The starting design is a 67-residue minibinder that lays a helix and a strand against PhnG, a protein of the bacterial phosphonate C-P lyase system.

Target sequence: MTDAHAFSSSTDATPEFTDRQFWMSVLARADLSDLESYWQNLSDRPEYRHLRKPEIGMAMVRGRAGGTGSPFNLGEVTLTRCVVELDAGVQGFGYVTGRSRRHAELAALFDGLMQEDSSQHGPALIQPLHKKWLGRRDQVSRKAAATKVNFMTMVRGS

Starting design: MKLTPEMREVAIDNIIDALAQWVVKGNDGFDVKVNLEINDLPDGKGYLYKVIVTKKDKKLEKEYIVN

The predicted pose of the binder on its target:
């Protein structure tokens, strides 16, 4: 029933295969075990080297009540990143949540493979990962809707 | 304001999207500083997530409205 939503729209017809920002985000959110399984099942794994070895870092998260208050610390997010170069010369970049160096490495490898042949890896890897995440997001969204805090009283009405 | 589990997942998604754009624009993703600000929307119907990626004299800001 893809016609019901006009296949999402002409601008989003195949975002998984033509939008690098999209598939990098999918790989960042993926379960490591799914990425590892796909890697182990590849019939022709590329040779590669690290241009940048996996490195763990963090981003600070700050909030501002009502959009006008002073910022305050809400927490931090741990991120791991890696850059590889595939034998063909394509550079893959992996940014992932958490501290898993292997996750970042696999994300970089698959970013490179997607740049080389998204028609193979898009349907076989990216689409299933995205579907899994959408299912998980639906459950979280229903829970968050029940706990969302509305700060309308902090908005300057005029 | 409290950082709920849903807000944390959205924040992570937005940070990763901004970092992906940083790389797609040809920038090196190593040694970047990433900051996120989360603010209520003026009409109270959601949040503005502002991701700021900086490295040396380069800066990328991305805003995401989530209702």
């Amino acid at each position: 029933m893809t016609d019901a939503h006009a296949f999402s729209s002409s601008t989003d017809a195949t975002p998984e295969f033509t939008d690098r920002q999209f598939w990098m985000s999918v790989l960042a959110r993926a379960d490591l075990s799914d990425l590892e399984s796909y890697w182990q099942n590849l019939s022709d794994r590329p040779e590669y080297r690290h241009l940048r070895k996996p490195e763990i870092g963090m981003a600070m998260v700050r909030g501002r009540a009502g959009g006008t208050g002073s910022p305050f610390n809400l927490g931090e997010v741990t991120l791991t990143r890696c850059v590889v170069e595939l034998d063909a010369g394509v550079q893959g970049f992996g940014y992932v949540t958490g501290r898993s160096r292997r996750h970042a490495e696999l994300a970089a490898l698959f970013d490179g493979l997607m740049q080389e042949d998204s028609s193979q890896h898009g349907p076989a890897l990216i689409q299933p990962l995205h579907k899994k995440w959408l299912g998980r997001r639906d459950q979280v969204s229903r829970k968050a809707a029940a706990t969302k805090v509305n700060f309308m009283t902090m908005v300057r009405g005029s | 304001m409290k950082l709920t589990p849903e807000m944390r997942e959205v924040a992570i998604d937005n940070i990763i999207d901004a970092l992906a754009q940083w790389v797609v624009k040809g920038n090196d993703g190593f040694d970047v500083k990433v900051n996120l600000e989360i603010n209520d929307l003026p009409d109270g119907k959601g949040y503005l997530y502002k991701v700021i990626v900086t490295k040396k004299d380069k800066k990328l800001e991305k805003e995401y409205i989530v209702n």

The binder's strand pairs through backbone hydrogen bonds with target M60, R62 and R64. Its helix covers a largely hydrophobic surface that includes target M24, V77, L79, F93 and Y95, and the connecting loop reaches target R52 and R81. All structures and outcomes here come from computation, not from measurement. Each step makes replacements in the baseline, the best binder so far.

Problem: I15 touches target L79, and F30 rests on target R52, R81 and V83. What do I15F and F30E do?

Solution: Predicted binding is reduced. E30 forms salt bridges with both arginines and F15 keeps its contact, but the binder shifts, losing R8's hydrogen bond and some of I16's packing. The bulkier F15 may displace the helix, though either replacement could be responsible.

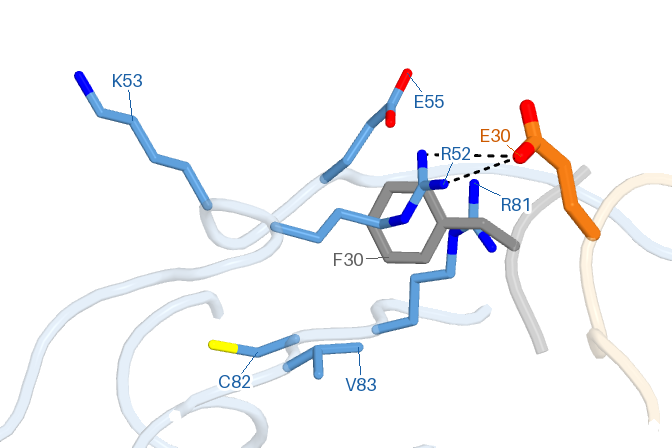
F30E beside target R52, R81 and V83, with the old side chain gray, the new one orange and target residues blue. Each close-up shows one of several predicted models, with close polar atoms joined by dashes; the text goes by what most predictions agree on, which may be fewer bonds.

Problem: D13 grazes target R29 and W133, while A20 sits against target Q21 and M24. How do D13S and A20S fare?

Solution: They reduce predicted binding. S13 hydrogen-bonds to target R29, but S20 makes only faint contact, and the shifted I16 leaves target A28 and Y95. New polar contacts may not repay the lost packing.

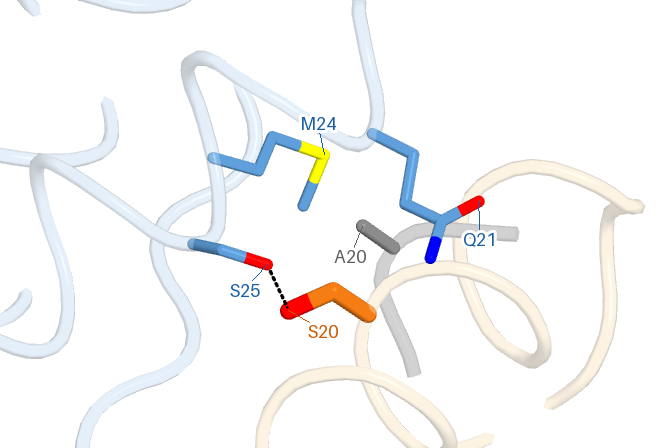
A20S with target Q21, M24 and S25.

Problem: What if A20S, beside target Q21 and M24, comes with F30N, replacing the ring on target R52, R81 and V83?

Solution: Predicted binding is unchanged. S20 keeps both neighbours, and N30 retains only target R52. Serine seems tolerable here, casting suspicion on D13S in the previous step.

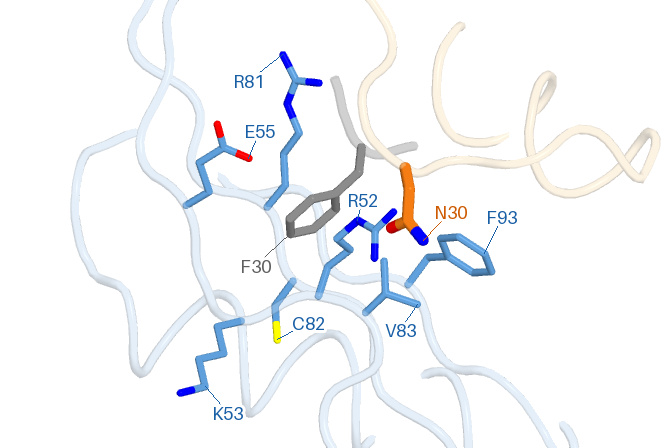
F30N with target R52, R81 and V83.

Problem: Binder Q21 lies against the target's own Q21. What follows from Q21E?

Solution: Predicted binding is improved, and Q21E joins the baseline. E21 only brushes that glutamine, but the binder moves and its N39 gains a hydrogen bond to the backbone of target R64. Negative charge may suit this arginine-rich site, although E21 forms no salt bridge.

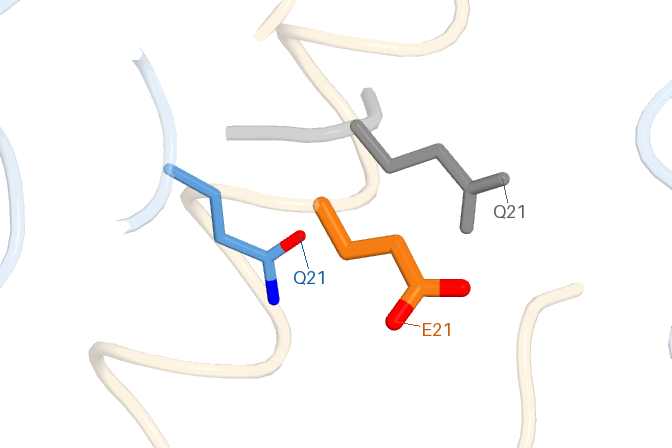
Q21E next to target Q21.

Problem: V23 now contacts target F93 and Y95, and L60 skims target V155. What happens with V23M and L60T?

Solution: The pair reduces predicted binding. The pose shifts, M23 trades target Y95 for target M24, and T60 has no lasting contact. Methionine may be too long here, or threonine may unsettle the binder's fold.

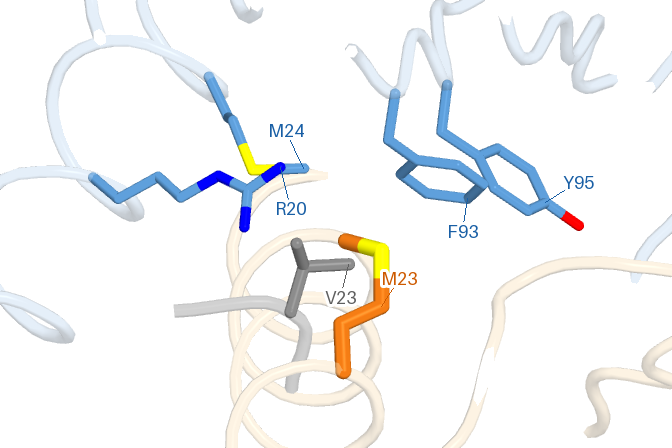
V23M among target M24, F93 and Y95.

Problem: L36 pairs with target M60 and R62 and touches target V61, while N39 bonds to the backbone of target R64. What do L36V and N39S bring?

Solution: They improve predicted binding, and both are carried forward. V36 preserves the leucine's contacts, while S39 gives up the hydrogen bond. The contacts do not explain the gain, though valine's preference for strands may contribute.

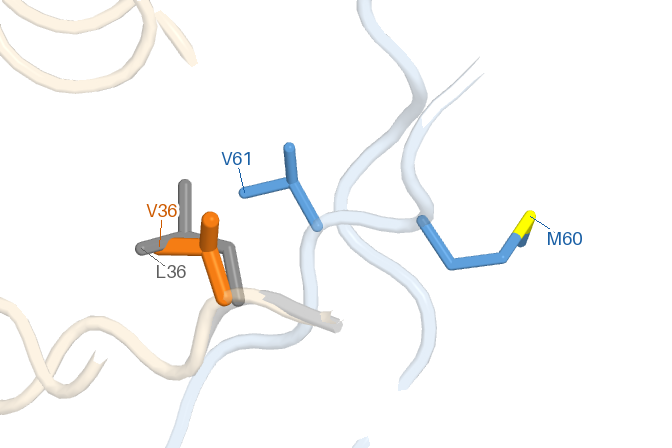
L36V against target M60 and V61.

Problem: I12 leans on target V77 and T97, and N35 lightly meets target M60 and R62. What is the effect of I12E and N35E?

Solution: Predicted binding is improved, so both enter the baseline. E12 keeps the same neighbours, E35 grazes target M60, and I16 gains target T97. General attraction to nearby arginines is plausible, but neither replacement can be credited alone.

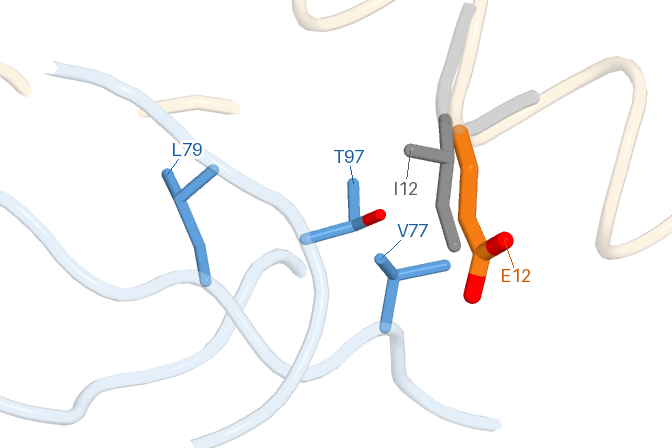
I12E near target V77, L79 and T97.

Problem: A20 presents a methyl group to target Q21 and M24. How does A20L compare?

Solution: It leaves predicted binding unchanged. L20 also reaches target S25, while I16 loses target S25 and A28, so the gain and losses may cancel.

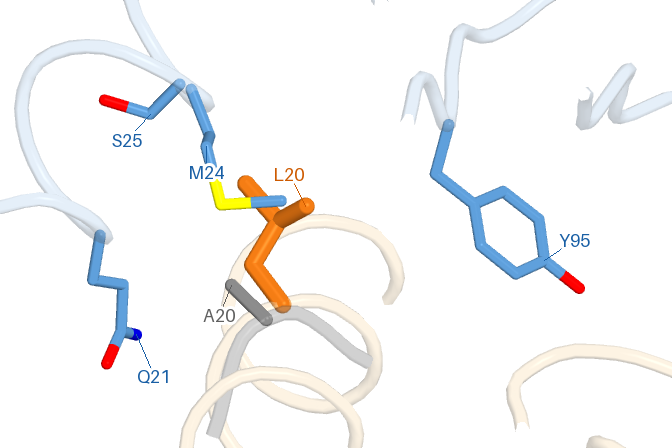
A20L beside target Q21, M24 and S25.

Problem: G29's backbone bonds to target Y95, and F30 now touches target L51, V83 and F93. What comes of G29F with F30M?

Solution: Predicted binding stays about the same. F29 spreads over target R81, F93, G94 and Y95, and its backbone bond moves to that arginine. M30 reaches target R52, E55 and R81 through V83. The added packing may be offset by losing glycine's backbone freedom.

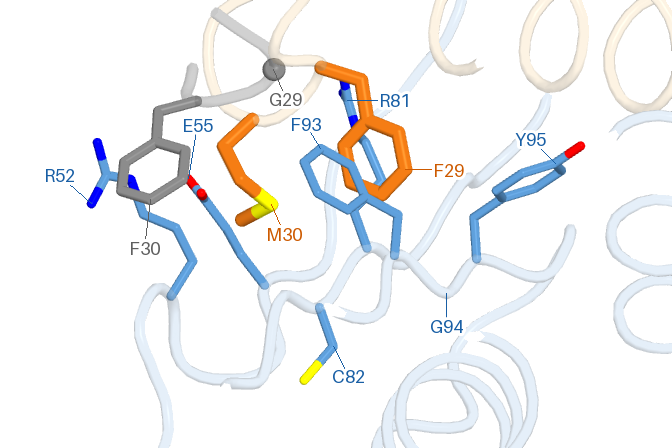
G29F and F30M with target R52, R81, F93 and Y95.

Problem: V34 rests on target A59. Does V34M matter?

Solution: Predicted binding is unchanged. M34 keeps that contact and makes a backbone hydrogen bond with target M60. The longer side chain finds no new packing partner, which may be why it adds nothing.

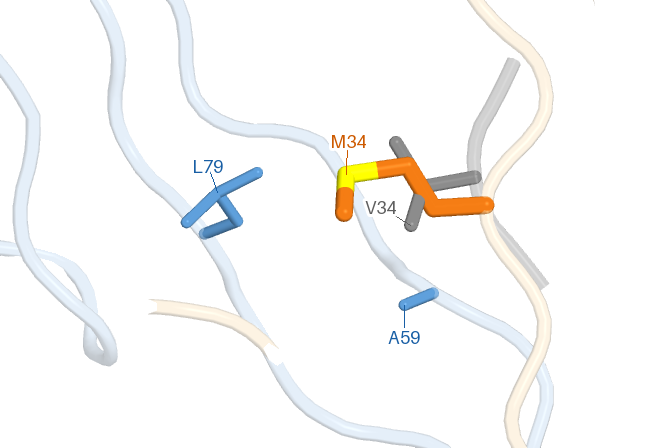
V34M near target A59 and L79.

Problem: L19 nestles against target L79 and Y95. What does L19M do?

Solution: There is no real change in predicted binding. M19 holds target Y95 but not L79, suggesting that a similarly sized hydrophobic side chain suffices.

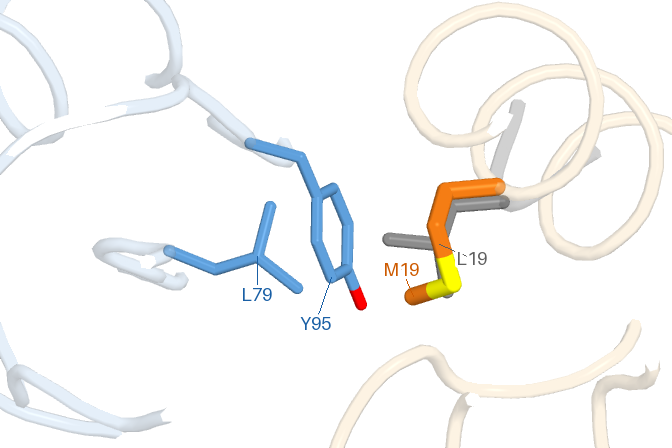
L19M with target L79 and Y95.

Problem: V10 has no consistent contact with the target. What about V10I?

Solution: Predicted binding holds steady. I10 finds no partner either, so its extra carbon probably lies outside the interface.

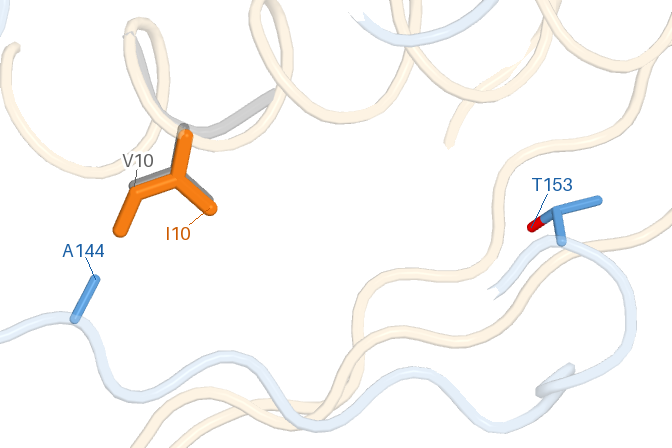
V10I with target A144 and T153.

Problem: K2 brushes target L74, and L19 lies on target L79 and Y95. How do K2R and L19K fare?

Solution: Predicted binding is greatly reduced, and the binder can no longer be placed reliably on the target. L19K is the likelier cause, since it would bury a charge in a hydrophobic patch, whereas K2R is a conservative change at the edge.

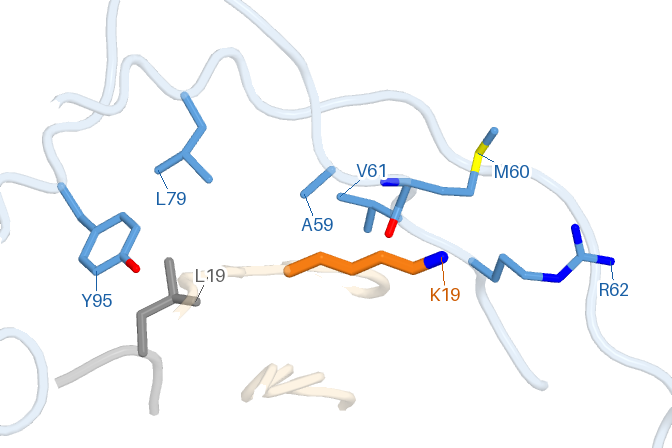
L19K, overlaid on the baseline's pose, near target V61, L79 and Y95.

Problem: E35 makes glancing contact with target M60. What results from E35T?

Solution: Predicted binding is unchanged, although T35 settles against target M60 and R62. Negative charge therefore seems dispensable at this position.

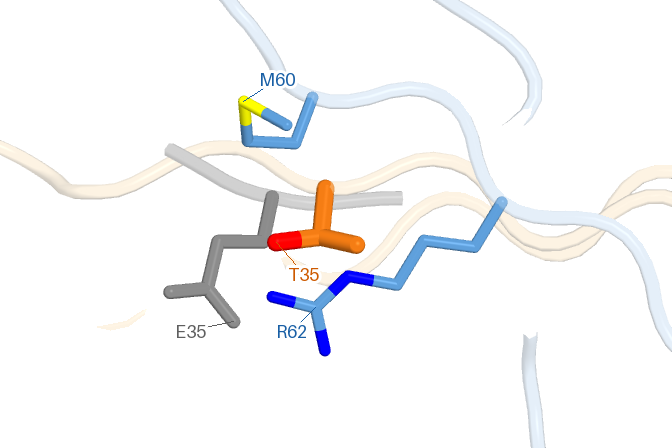
E35T beside target M60 and R62.

Problem: V23 meets target F93 and Y95, and F30 meets target L51, V83 and F93. What do V23I and F30Y do?

Solution: Together they leave predicted binding level. I23 adds target M24, and Y30 exchanges target F93 for target R52. Both retain the character of the old side chain, which probably explains the tolerance.

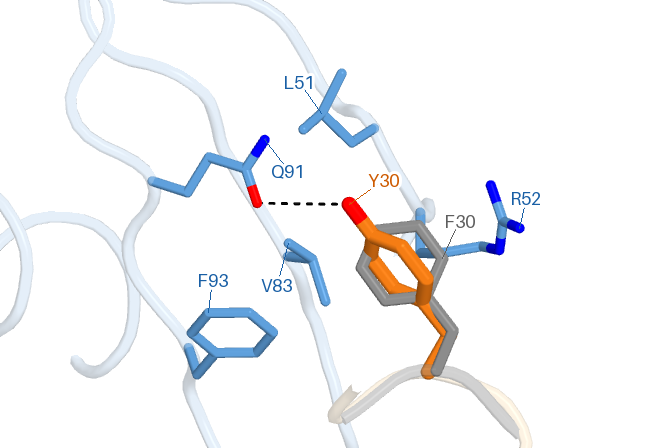
F30Y among target L51, R52, V83 and F93.

Problem: E12 touches target V77 and T97, while I65 has no stable target partner. What happens with E12N and I65T?

Solution: Predicted binding is essentially unchanged. N12 keeps target T97, and T65 just reaches target T147 and V149. Position 12 apparently does not require a charge either.

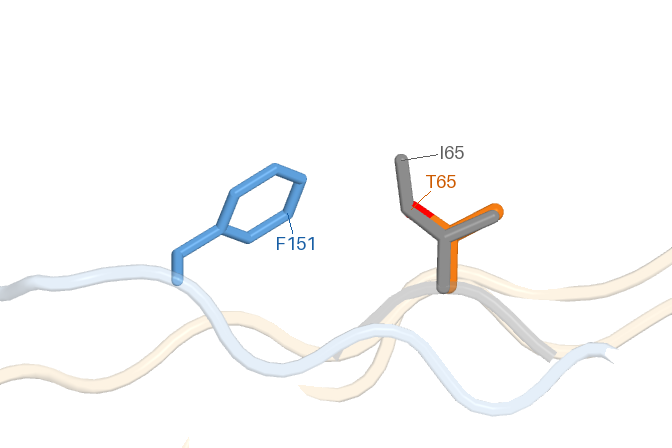
I65T near target F151, with the old binder overlaid on the new pose.

Problem: G26 makes no regular target contact, and D40 skims target R64, A65 and G66. What follows from G26N and D40P?

Solution: Predicted binding is improved, and both are kept. N26 stays off the interface and P40 on its fringe, while binder M1 moves from target L74 to target G63 and F72. These contacts offer no clear explanation. Replacing glycine or adding proline might stiffen the binder in a useful shape.

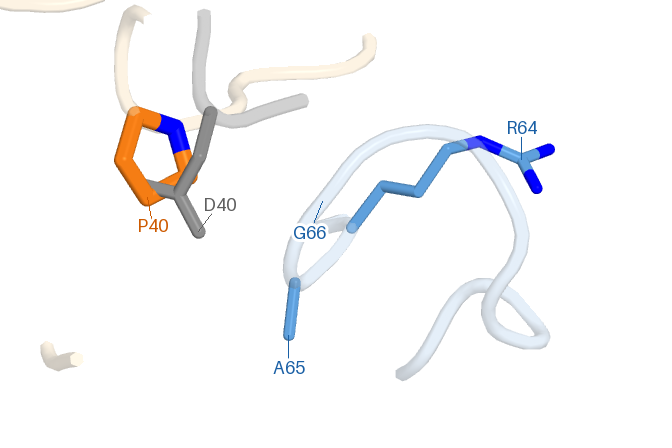
D40P beside target R64, A65 and G66.

The best design overall carries I12E, Q21E, G26N, N35E, L36V, N39S and D40P. Its predicted binding is greatly improved over the start, and its interface is modelled with confidence.

Final design: MKLTPEMREVAEDNIIDALAEWVVKNNDGFDVKVEVEISPLPDGKGYLYKVIVTKKDKKLEKEYIVN

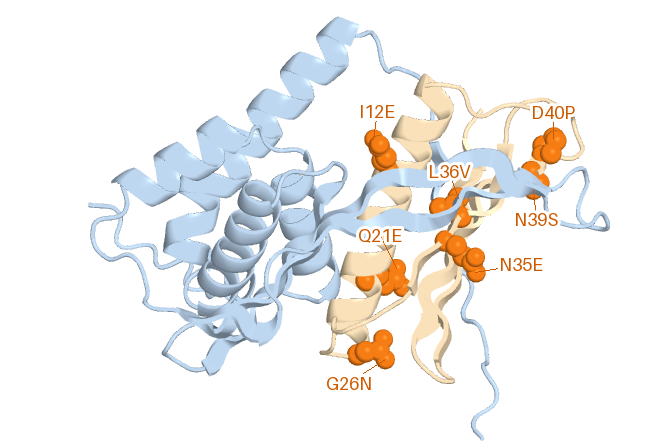
The final complex, with the target pale blue, the binder pale orange and side chains that differ from the start as orange spheres.

Against PhnG, the predictions favor a strand whose V36 and I38 pair with the backbone of target M60, R62 and R64, alongside a helix with a hydrophobic face. On that face, I15 and I16 cover target V77, A28 and Y95, leucine or methionine suits position 19, and valine or isoleucine suits position 23. Positions 20 and 30 accept more variety.

Around this core, the predictions favor polar and acidic residues. In the final model, binder D31, E35 and E37 form salt bridges with target R52, R62 and R64, respectively. Glutamate at 21 is the only replacement that improves predicted binding on its own, and positions 12 and 35 also accept neutral polar residues. V36 with S39, and N26 with P40, are favored as pairs.

Extra bulk alone brings no predicted gain. The main thing to avoid appears to be lysine at 19, with further caution over phenylalanine at 15, serine at 13, methionine at 23 and glutamate at 30, though each is seen only alongside a second replacement.